Antibody Fv design against Brassica SP11-910

The target is the SP11-910 protein from Brassica: MKSPIYTLLWVILIIVSHFQVEANTMKRCNQTFKGDCQNNGNQLCKDSYWNVLKKRAYNCTCERFDGKQRVCKCNLREC

The starting Fv, numbered sequentially along each chain: VH: QVQLQESGPGLVEPSGTLSLTCAVSGGSISDGYYWTWVRQTPGTGLEWIGEITAKGSADYNPSLKSRVTISVDKSKNQFSLKLSSVIAADTAAYYCARDSGPYAGFDYWGQGTLVTVSS VL: DIQMTQSPSSLSASVGDRVSITCRASQNINSDVNWYQQKPGKAPKLLINAASTLQSGVPSRVSGSGSGTDFTLTISSLQSEDFATYYCQQAHDLPLTFGQGTKVEIK

The two are predicted to dock like this:
């Protein structure tokens, strides 16, 4: 009685611990926003993520797409 | 207008669990901000512990990640900190704070509460 | 982790002096630095966001500058209420980290 239930509980704990570690990993996300990168693309990308998506973005790189759009490549928990 | 207040025991035994709650008033914890714990010692200065959103998405300092849990209770307008297996080095002033937006500046802070780990 | 190194650790100054505090990041953090003032027994108070943006209610004698790895907080004419400890904080990546602080004392 004890052994099968105990083993299952330990396996579940190990799986849950593994998922918790992965859930805390930042991802490199790409998102397009209106406007170019100007001289402050990191700040513009952080502002865009916050104002449009209500997300905190980290370590942003900004690329101009066509002078009217920016491609923001940032670290986030989830895209 | 937004006010934060820490509460919890000021003394914790070694290997025990430090448990603190931050009550938010003058605003809603669901307002889309990040809710944060920071601690301070004279020796190590200010240390970011972690942050949480109202949806329960948390990020932790890797140095504490194995021992720390931050949680949010929207119905009580509160968020909390648990730090397990405490040692003397965990003695600090603990602050809760609100993250002010895209640049991770902490614009509102609690008054702070001293937690002592004493054998 | 991104390390933030402040200098000096402390300084003594008189009312009316110009003081500068520097913060150096261990890697390029663009302009992702915030500055705080802390008085004894109180929580830190946010002064400057994103290297140079002054928070509401902060006097104009306080300013921030820099980008990349080197950042400066300047108080152009020190007042009695400016005697405190000042911290920089990087917001470029997690974990968020603070400088060790600079204590500004009355000479």
């Amino acid at each position: 009685m004890k052994s099968p239930i105990y083993t299952l509980l330990w396996v579940i704990l190990i799986i849950v611990s593994h998922f918790q570690v992965e859930a805390n990993t930042m991802k490199r996300c790409n998102q397009t926003f209106k406007g170019d990168c100007q001289n402050n693309g990191n700040q513009l990308c952080k502002d865009s993520y916050w104002n449009v998506l209500k997300k905190r973005a980290y370590n942003c790189t900004c690329e101009r797409f066509d002078g009217k759009q920016r491609v923001c490549k940032c670290n986030l928990r989830e895209c | 207008q937004v006010q934060l207040q820490e509460s919890g025991p000021g003394l914790v035994e070694p290997s025990g669990t430090l448990s603190l709650t931050c009550a938010v008033s003058g605003g809603s914890i669901s307002d889309g901000y990040y809710w944060t714990w920071v601690r301070q010692t004279p020796g190590t200065g200010l240390e970011w512990i972690g942050e949480i959103t109202a949806k329960g998405s948390a990020d932790y300092n890797p140095s504490l990640k194995s021992r720390v849990t931050i949680s949010v209770d929207k119905s009580k307008n509160q968020f909390s900190l648990k730090l397990s297996s405490v040692i003397a080095a965990d003695t600090a002033a603990y602050y809760c704070a609100r993250d002010s937006g895209p640049y991770a500046g902490f614009d509102y802070w609690g008054q702070g509460t001293l937690v002592t780990v004493s054998s | 982790d991104i390390q933030m190194t402040q200098s000096p650790s402390s300084l003594s100054a008189s009312v009316g002096d110009r003081v500068s505090i520097t913060c150096r990041a261990s890697q390029n953090i663009n302009s992702d630095v915030n500055w705080y003032q802390q008085k004894p027994g109180k929580a830190p108070k946010l002064l400057i966001n994103a290297a140079s943006t002054l928070q509401s209610g902060v006097p104009s004698r306080v300013s921030g500058s820099g980008s990349g790895t080197d950042f400066t907080l300047t108080i152009s004419s020190l007042q009695s209420e400016d005697f405190a400890t000042y911290y920089c904080q990087q917001a470029h990546d997690l974990p968020l980290t603070f400088g060790q602080g600079t204590k500004v004392e009355i000479k």

Every structure and binding outcome here is a computed prediction, and none comes from measurement.

The first step combines VH Asp59Asn in CDR-H2 with VH Ala104Pro in CDR-H3. Asp59 forms a salt bridge with target Arg77, while Ala104 only grazes target Arg56. The bottom line is improved predicted binding, and this variant becomes the parent sequence. Asn59 gives up the salt bridge, and hydrogen bonds from VH Tyr34 and VL Ala91 disappear, but Pro104 now rests against Arg56. Proline may add packing and stiffen the loop, though the pairing hides each mutation's share.

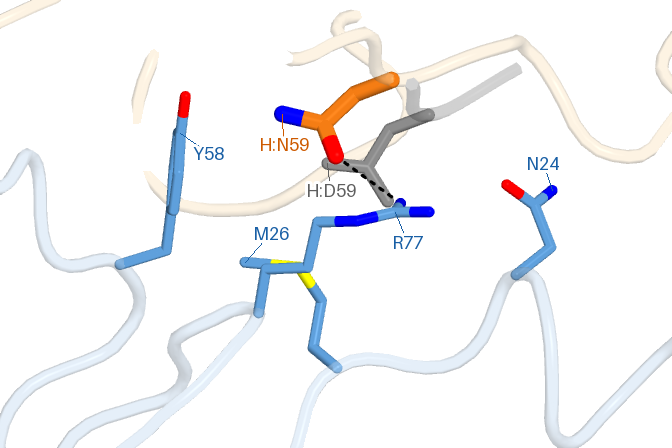
VH Asp59Asn near target Met26, Tyr58 and Arg77, with the old side chain gray, the new one orange and target residues blue. Only one of the repeated predictions is pictured each time, with dashes for its possible hydrogen bonds; the text follows the consensus of the predictions, so the two can differ.

Next come VH Gly101Asn and Pro102His, both in CDR-H3. The Gly101 backbone hydrogen-bonds to target Arg56, and Pro102 lies against Trp50 on the target's helix. This variant should bind less tightly than the parent sequence. His102 still meets Trp50, but Asn101 loses the bond to Arg56, and VH Tyr103 loses its bonds to target Gln43 and Asp47. Glycine and proline have unusual backbone preferences, so replacing them probably reshapes the loop.

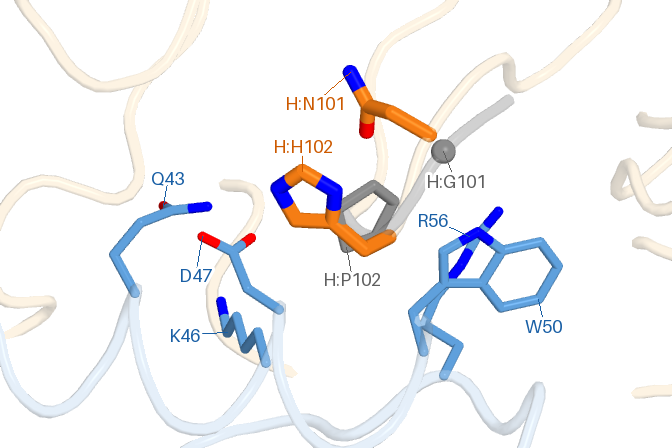
VH Gly101Asn and Pro102His with target Asp47, Trp50 and Arg56.

The third step pairs VH Ser100Asp in CDR-H3 with VL Asn30Thr in CDR-L1. Ser100 brushes target Arg56, and Asn30 sits against target Asn42. In a word, the prediction is worse. Asp100 gains a backbone hydrogen bond to Arg56 and Thr30 a hydrogen bond to Asn42, while VH Tyr103 loses its bond to the target Gln43 backbone. That loss may outweigh the gains, but neither mutation can be singled out.

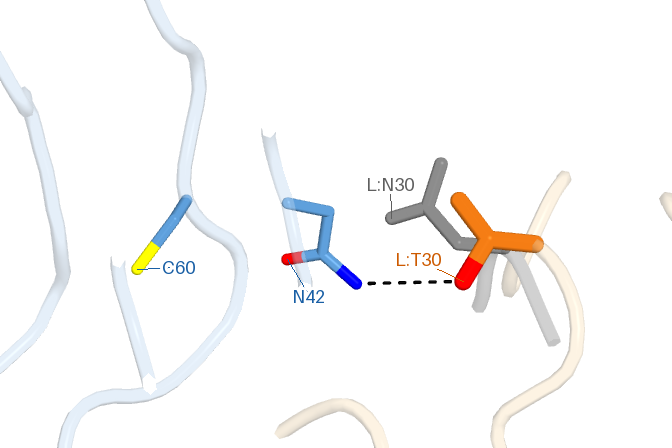
VL Asn30Thr beside target Asn42 and Cys60.

VH Pro102Val, on its own, replaces the ring that lies against target Trp50. The upshot is far poorer predicted binding, and the model cannot place the antibody with confidence. Valine is hydrophobic and similar in size, so the position probably needs proline's constrained backbone as well as a nonpolar surface.

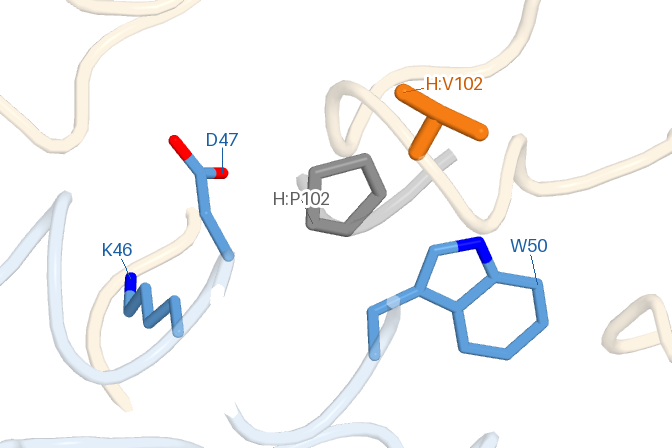
VH Pro102Val with target Lys46, Asp47 and Trp50.

VL Asp93Glu lengthens a CDR-L3 side chain that lies against target Asn59 and hydrogen-bonds to it and to Asn75. The variant is expected to bind more weakly than the parent sequence. Glu93 only skims target Tyr58 and Asn59, and new packing between VH Pro104 and Tyr58 does not compensate. Since the charge is unchanged, the extra methylene likely carries the carboxylate past its partners.

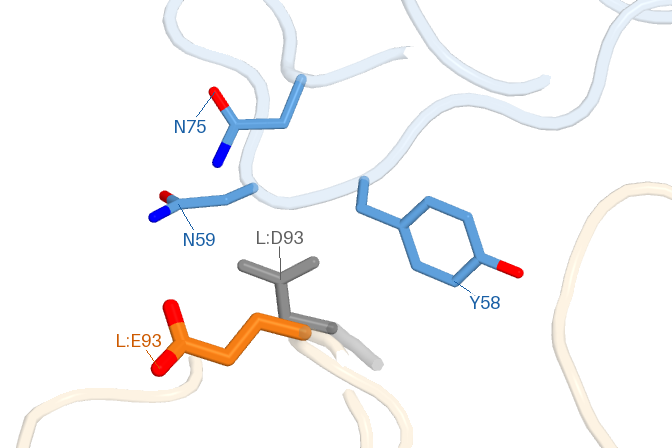
VL Asp93Glu near target Tyr58, Asn59 and Asn75.

VH Tyr103Glu changes the CDR-H3 residue that spreads over target Gln43 and Lys46 and hydrogen-bonds to Asp47 and the Gln43 backbone. The prediction, put briefly, is much worse. Glu103 retains only the packing on Gln43. It lacks the broad ring and hydroxyl donor that fit this helix, and its negative charge may be repelled by Asp47.

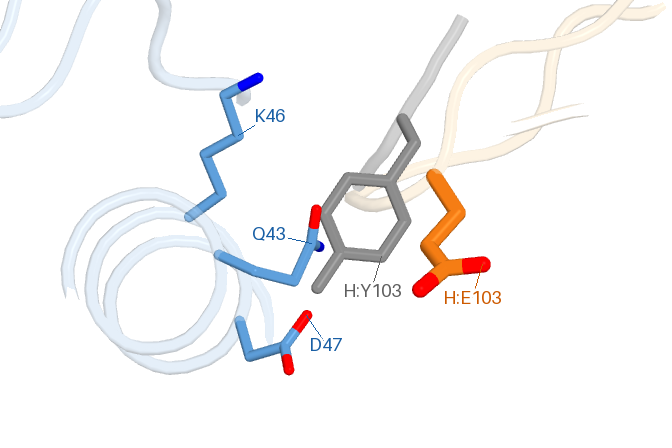
VH Tyr103Glu with target Gln43, Lys46 and Asp47.

The following step makes VH Pro102Asp and Pro104Tyr, replacing the prolines that rest on target Trp50 and Arg56, respectively. The net result is sharply poorer predicted binding, with no reliable model of the complex. The loop plausibly loses its shape without these rings, and aspartate is a poor partner for a tryptophan face. Changing position 102 alone can be this costly, so little is learned about Tyr104.

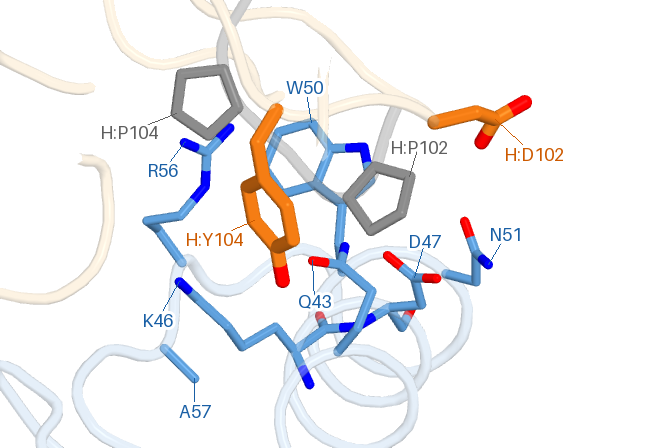
VH Pro102Asp and Pro104Tyr near target Asp47, Trp50 and Arg56.

VH Tyr103His is then tried with VL Ala91Ser in CDR-L3. Tyr103 lies along target Gln43, Lys46 and Asp47, whereas Ala91 hardly reaches Lys46. This variant should hold the target less tightly than the parent sequence. His103 makes only glancing contact with Gln43 and Asp47, and Ser91 adds little. The shorter ring probably cannot span tyrosine's site, although the serine may also contribute.

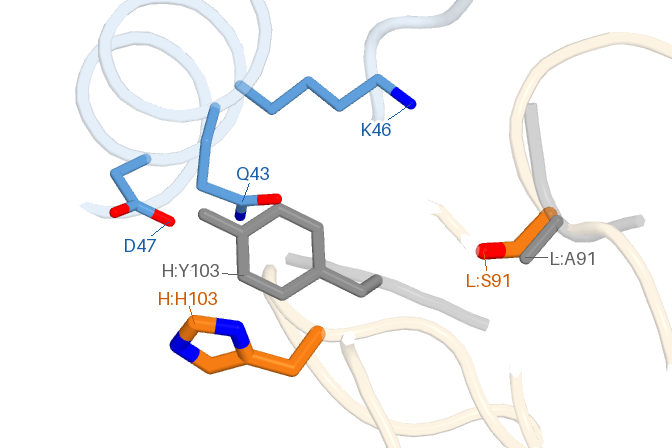
VH Tyr103His and VL Ala91Ser with target Gln43, Lys46 and Asp47.

VH Gly105Pro and VL His92Phe follow. Gly105, in CDR-H3, has no consistent target contact. His92, in CDR-L3, rests on target Asn59 and hydrogen-bonds to it through both backbone and side chain. Summed up in a word, the forecast is worse. Phe92 keeps the backbone bond and packing and also reaches target Asn42 and Lys46, but loses the side-chain bond. That loss, or strain from Pro105, which stays clear of the target, may offset several new contacts nearby.

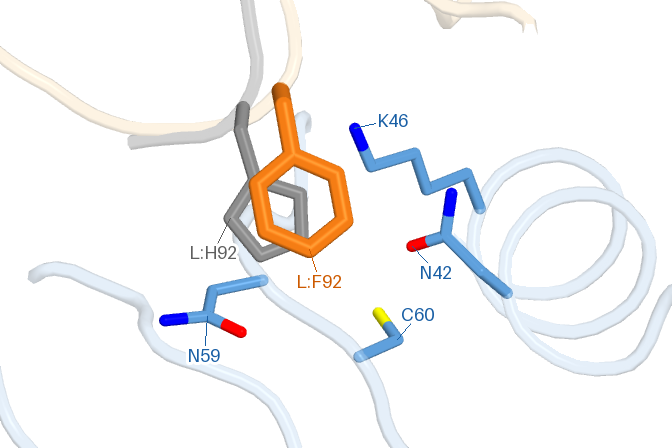
VL His92Phe among target Asn42, Lys46 and Asn59.

VH Gly32Asp adds a side chain in CDR-H1, where the glycine just brushes target Trp50. The bottom line is stronger predicted binding, and the mutation joins the parent sequence. Asp32 touches Trp50 just as lightly, so the contacts do not explain the gain. A steadier loop or longer-range attraction to the target's basic residues is possible.

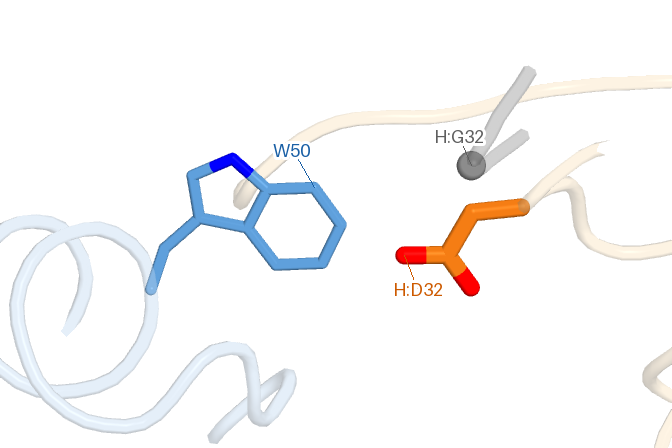
VH Gly32Asp beside target Trp50.

The next step combines VH Gly101Glu and VL His92Gln. The Gly101 backbone bonds to target Arg56, while His92 engages target Asn59 and, through its backbone, Lys46. The variant should bind far less tightly than the parent sequence. No dependable binding arrangement emerges, so there are no new contacts to read. A side chain at VH 101 may distort the loop, but Gln92 could share the blame.

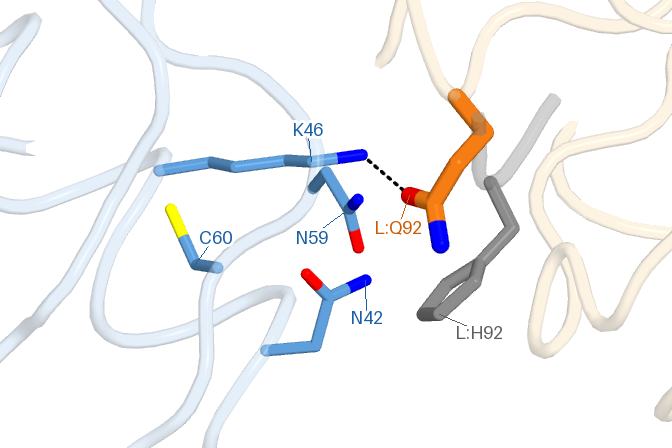
VL His92Gln with target Asn42, Lys46 and Asn59.

VH Glu51Gln in CDR-H2 is paired with VH Pro102Ser. Glu51 hydrogen-bonds to target Tyr58, and Pro102 sits on target Trp50. In short, the prediction is much worse. Both new residues keep those contacts and VH Asp32 settles against Trp50, yet VH Tyr103 loses its bonds to target Gln43 and Asp47. This echoes the His102 variant and suggests that proline positions the neighboring tyrosine, though Gln51 is not tested separately.

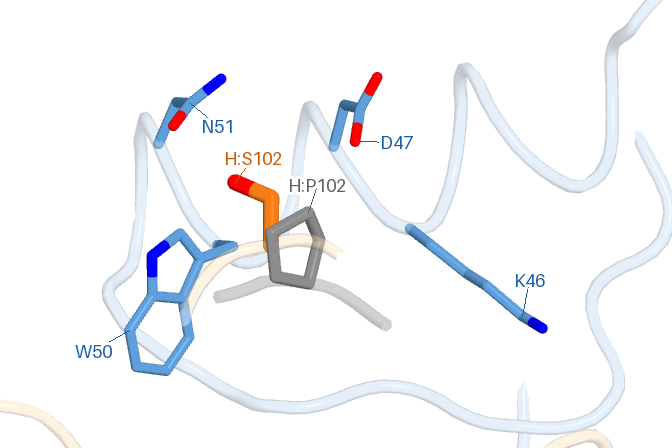
VH Pro102Ser near target Lys46, Asp47 and Trp50.

VH Ser100Thr is tried together with VH Pro102Val. In the current parent sequence, the Ser100 backbone bonds to target Arg56 and Pro102 still meets target Trp50. The outcome is greatly reduced predicted binding, and the antibody's placement becomes uncertain. Val102 alone did the same earlier, so threonine's effect cannot be judged, beyond its failure to rescue the variant.

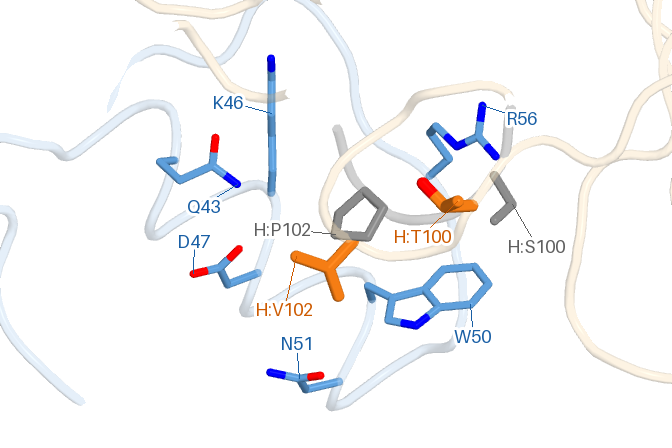
VH Ser100Thr and Pro102Val with target Trp50 and Arg56.

VL Leu94Glu alters the CDR-L3 residue nestled against target Met26 and Tyr58. This variant is expected to bind less well than the parent sequence. Glu94 stays against Tyr58, hydrogen-bonds to it and forms a salt bridge with target Arg77, and further salt bridges appear from VH Asp32 and Glu51. However, the Met26 packing goes, and VL Asp93 loses its hold on target Asn59. The new charge pairs apparently do not repay those losses and the cost of stripping water from a carboxylate.

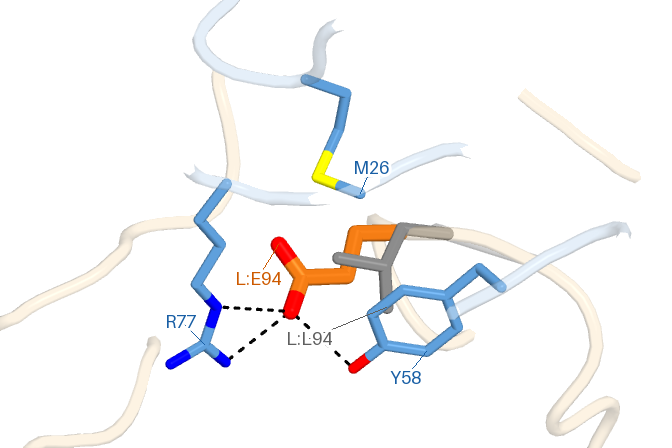
VL Leu94Glu with target Met26, Tyr58 and Arg77.

VH Ala58Tyr in CDR-H2 comes with VH Gly101Met. Ala58 lightly touches target Asn24 and Arg77, and the Gly101 backbone bonds to target Arg56. The short verdict from the model is far worse. VH Tyr58 engages Arg77, and Met101 lies against target Trp50 and Arg56. Meanwhile, VH 100 and 101 lose their backbone bonds to Arg56, VH Pro102 leaves Trp50, and VH Tyr103 loses its bond to target Gln43. Methionine seems to displace the loop, though the pairing leaves this unproven.

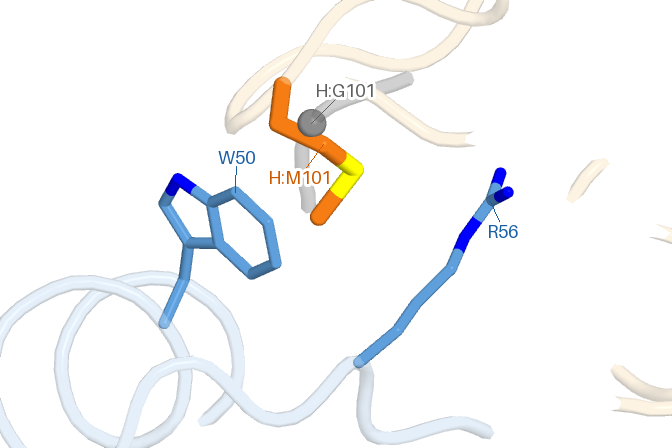
VH Gly101Met beside target Trp50 and Arg56.

VH Tyr34Phe in CDR-H1 is combined with VL Asn30Asp. Tyr34 rests on target Trp50 and Arg56, and Asn30 now both touches and hydrogen-bonds to target Asn42. The bottom line is better predicted binding, and both mutations enter the parent sequence. The contacts stay the same and so do not account for the gain. Phe34 may benefit from shedding a hydroxyl with no target partner, or Asp30 from the positive charge around target Lys46.

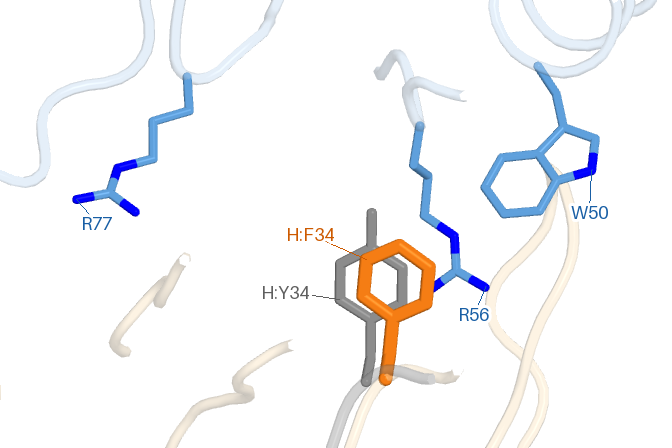
VH Tyr34Phe with target Trp50, Arg56 and Arg77.

VH Asp107Ala and VL His92Asn come next. Asp107, in CDR-H3, makes no lasting target contact, while His92 bonds to target Lys46 and Asn59. The variant should bind about as well as the parent sequence, which is kept. Ala107 remains away from the target. Asn92 loses the side-chain bond to Asn59 but keeps the packing and backbone bonds. Unless the mutations offset each other, that side-chain bond is dispensable, which weakens it as an explanation for the Phe92 variant.

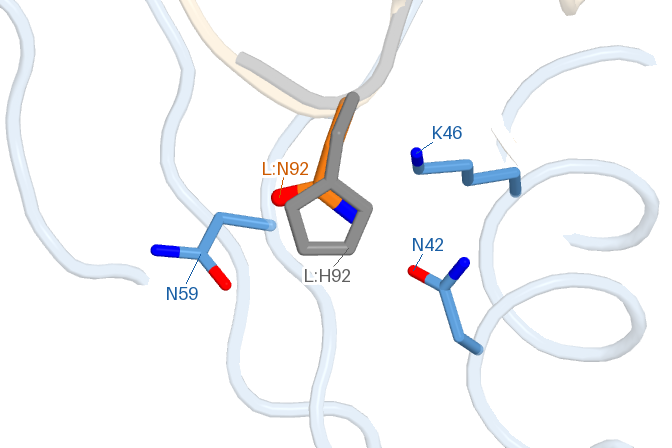
VL His92Asn near target Asn42, Lys46 and Asn59.

VH Pro104Ala and VL Asp30Asn restore two starting residues. Pro104 lies against target Arg56, and Asp30 touches and hydrogen-bonds to target Asn42. In brief, predicted binding is much worse. Ala104 scarcely reaches Arg56, and Asn30 keeps only its packing. VL Ala91 regains a bond to target Lys46, but VH Ser100 loses its bond to Arg56 and VH Tyr103 loses contacts with target Gln43 and Lys46. This fits Pro104 bracing CDR-H3, although Asp30 may matter too.

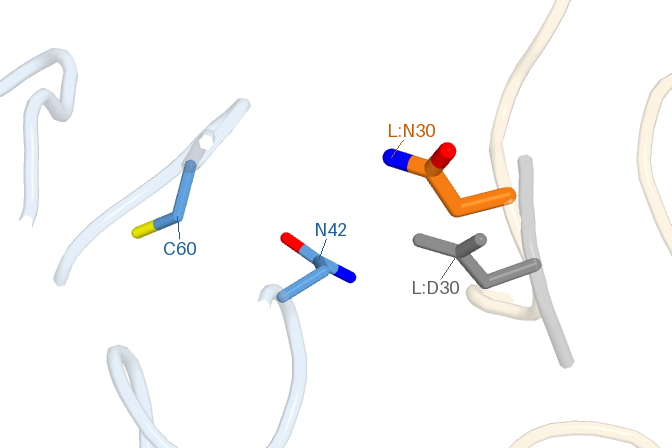
VL Asp30Asn beside target Asn42 and Cys60.

The best design overall carries VH Gly32Asp, Tyr34Phe, Asp59Asn and Ala104Pro with VL Asn30Asp. It has a confidently modelled interface and is predicted to bind far better than the starting Fv.

Its sequence is: VH: QVQLQESGPGLVEPSGTLSLTCAVSGGSISDDYFWTWVRQTPGTGLEWIGEITAKGSANYNPSLKSRVTISVDKSKNQFSLKLSSVIAADTAAYYCARDSGPYPGFDYWGQGTLVTVSS VL: DIQMTQSPSSLSASVGDRVSITCRASQNIDSDVNWYQQKPGKAPKLLINAASTLQSGVPSRVSGSGSGTDFTLTISSLQSEDFATYYCQQAHDLPLTFGQGTKVEIK

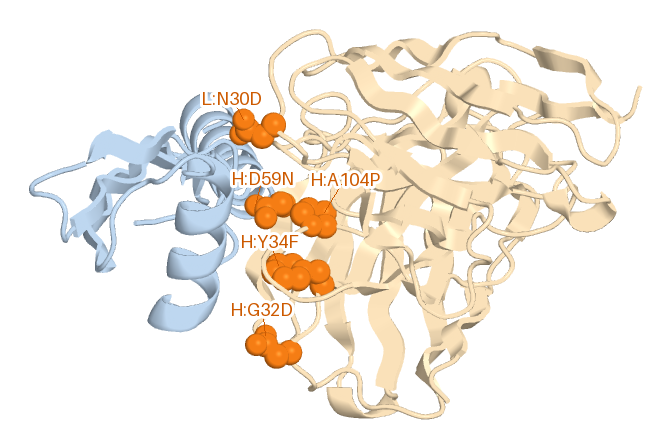
The whole final complex, with the target pale blue, the binder pale orange and side chains that differ from the start as orange spheres.

The predictions favor a CDR-H3 shaped to fit the target's helix and the nearby Arg56. VH Pro102 meets target Lys46 and Trp50, and VH Tyr103 supplies a large ring and a hydrogen-bond donor for target Gln43 and Asp47. Arg56 is held by a salt bridge from VH Asp99, backbone bonds from VH Ser100 and Gly101, and packing from VH Pro104 and Phe34, whose ring also meets Trp50. VH Asp32 is favored for reasons that remain unclear.

In VL, the favored design places short acidic side chains at 30 and 32, by target Asn42 and Lys46, and at 93, by target Asn59 and Asn75. VL 92 appears to work largely through its backbone, with histidine or probably asparagine. At VL 94, hydrophobic leucine suits target Met26 and Tyr58.

The predictions argue against replacing VH Pro102 or Tyr103, lengthening VL Asp93 or putting an acidic residue at VL 94. They also discourage a side chain at VH 101, though that is only tested alongside other mutations. Extra hydrogen bonds and salt bridges do not appear to pay when they disturb the existing fit of CDR-H3 or CDR-L3.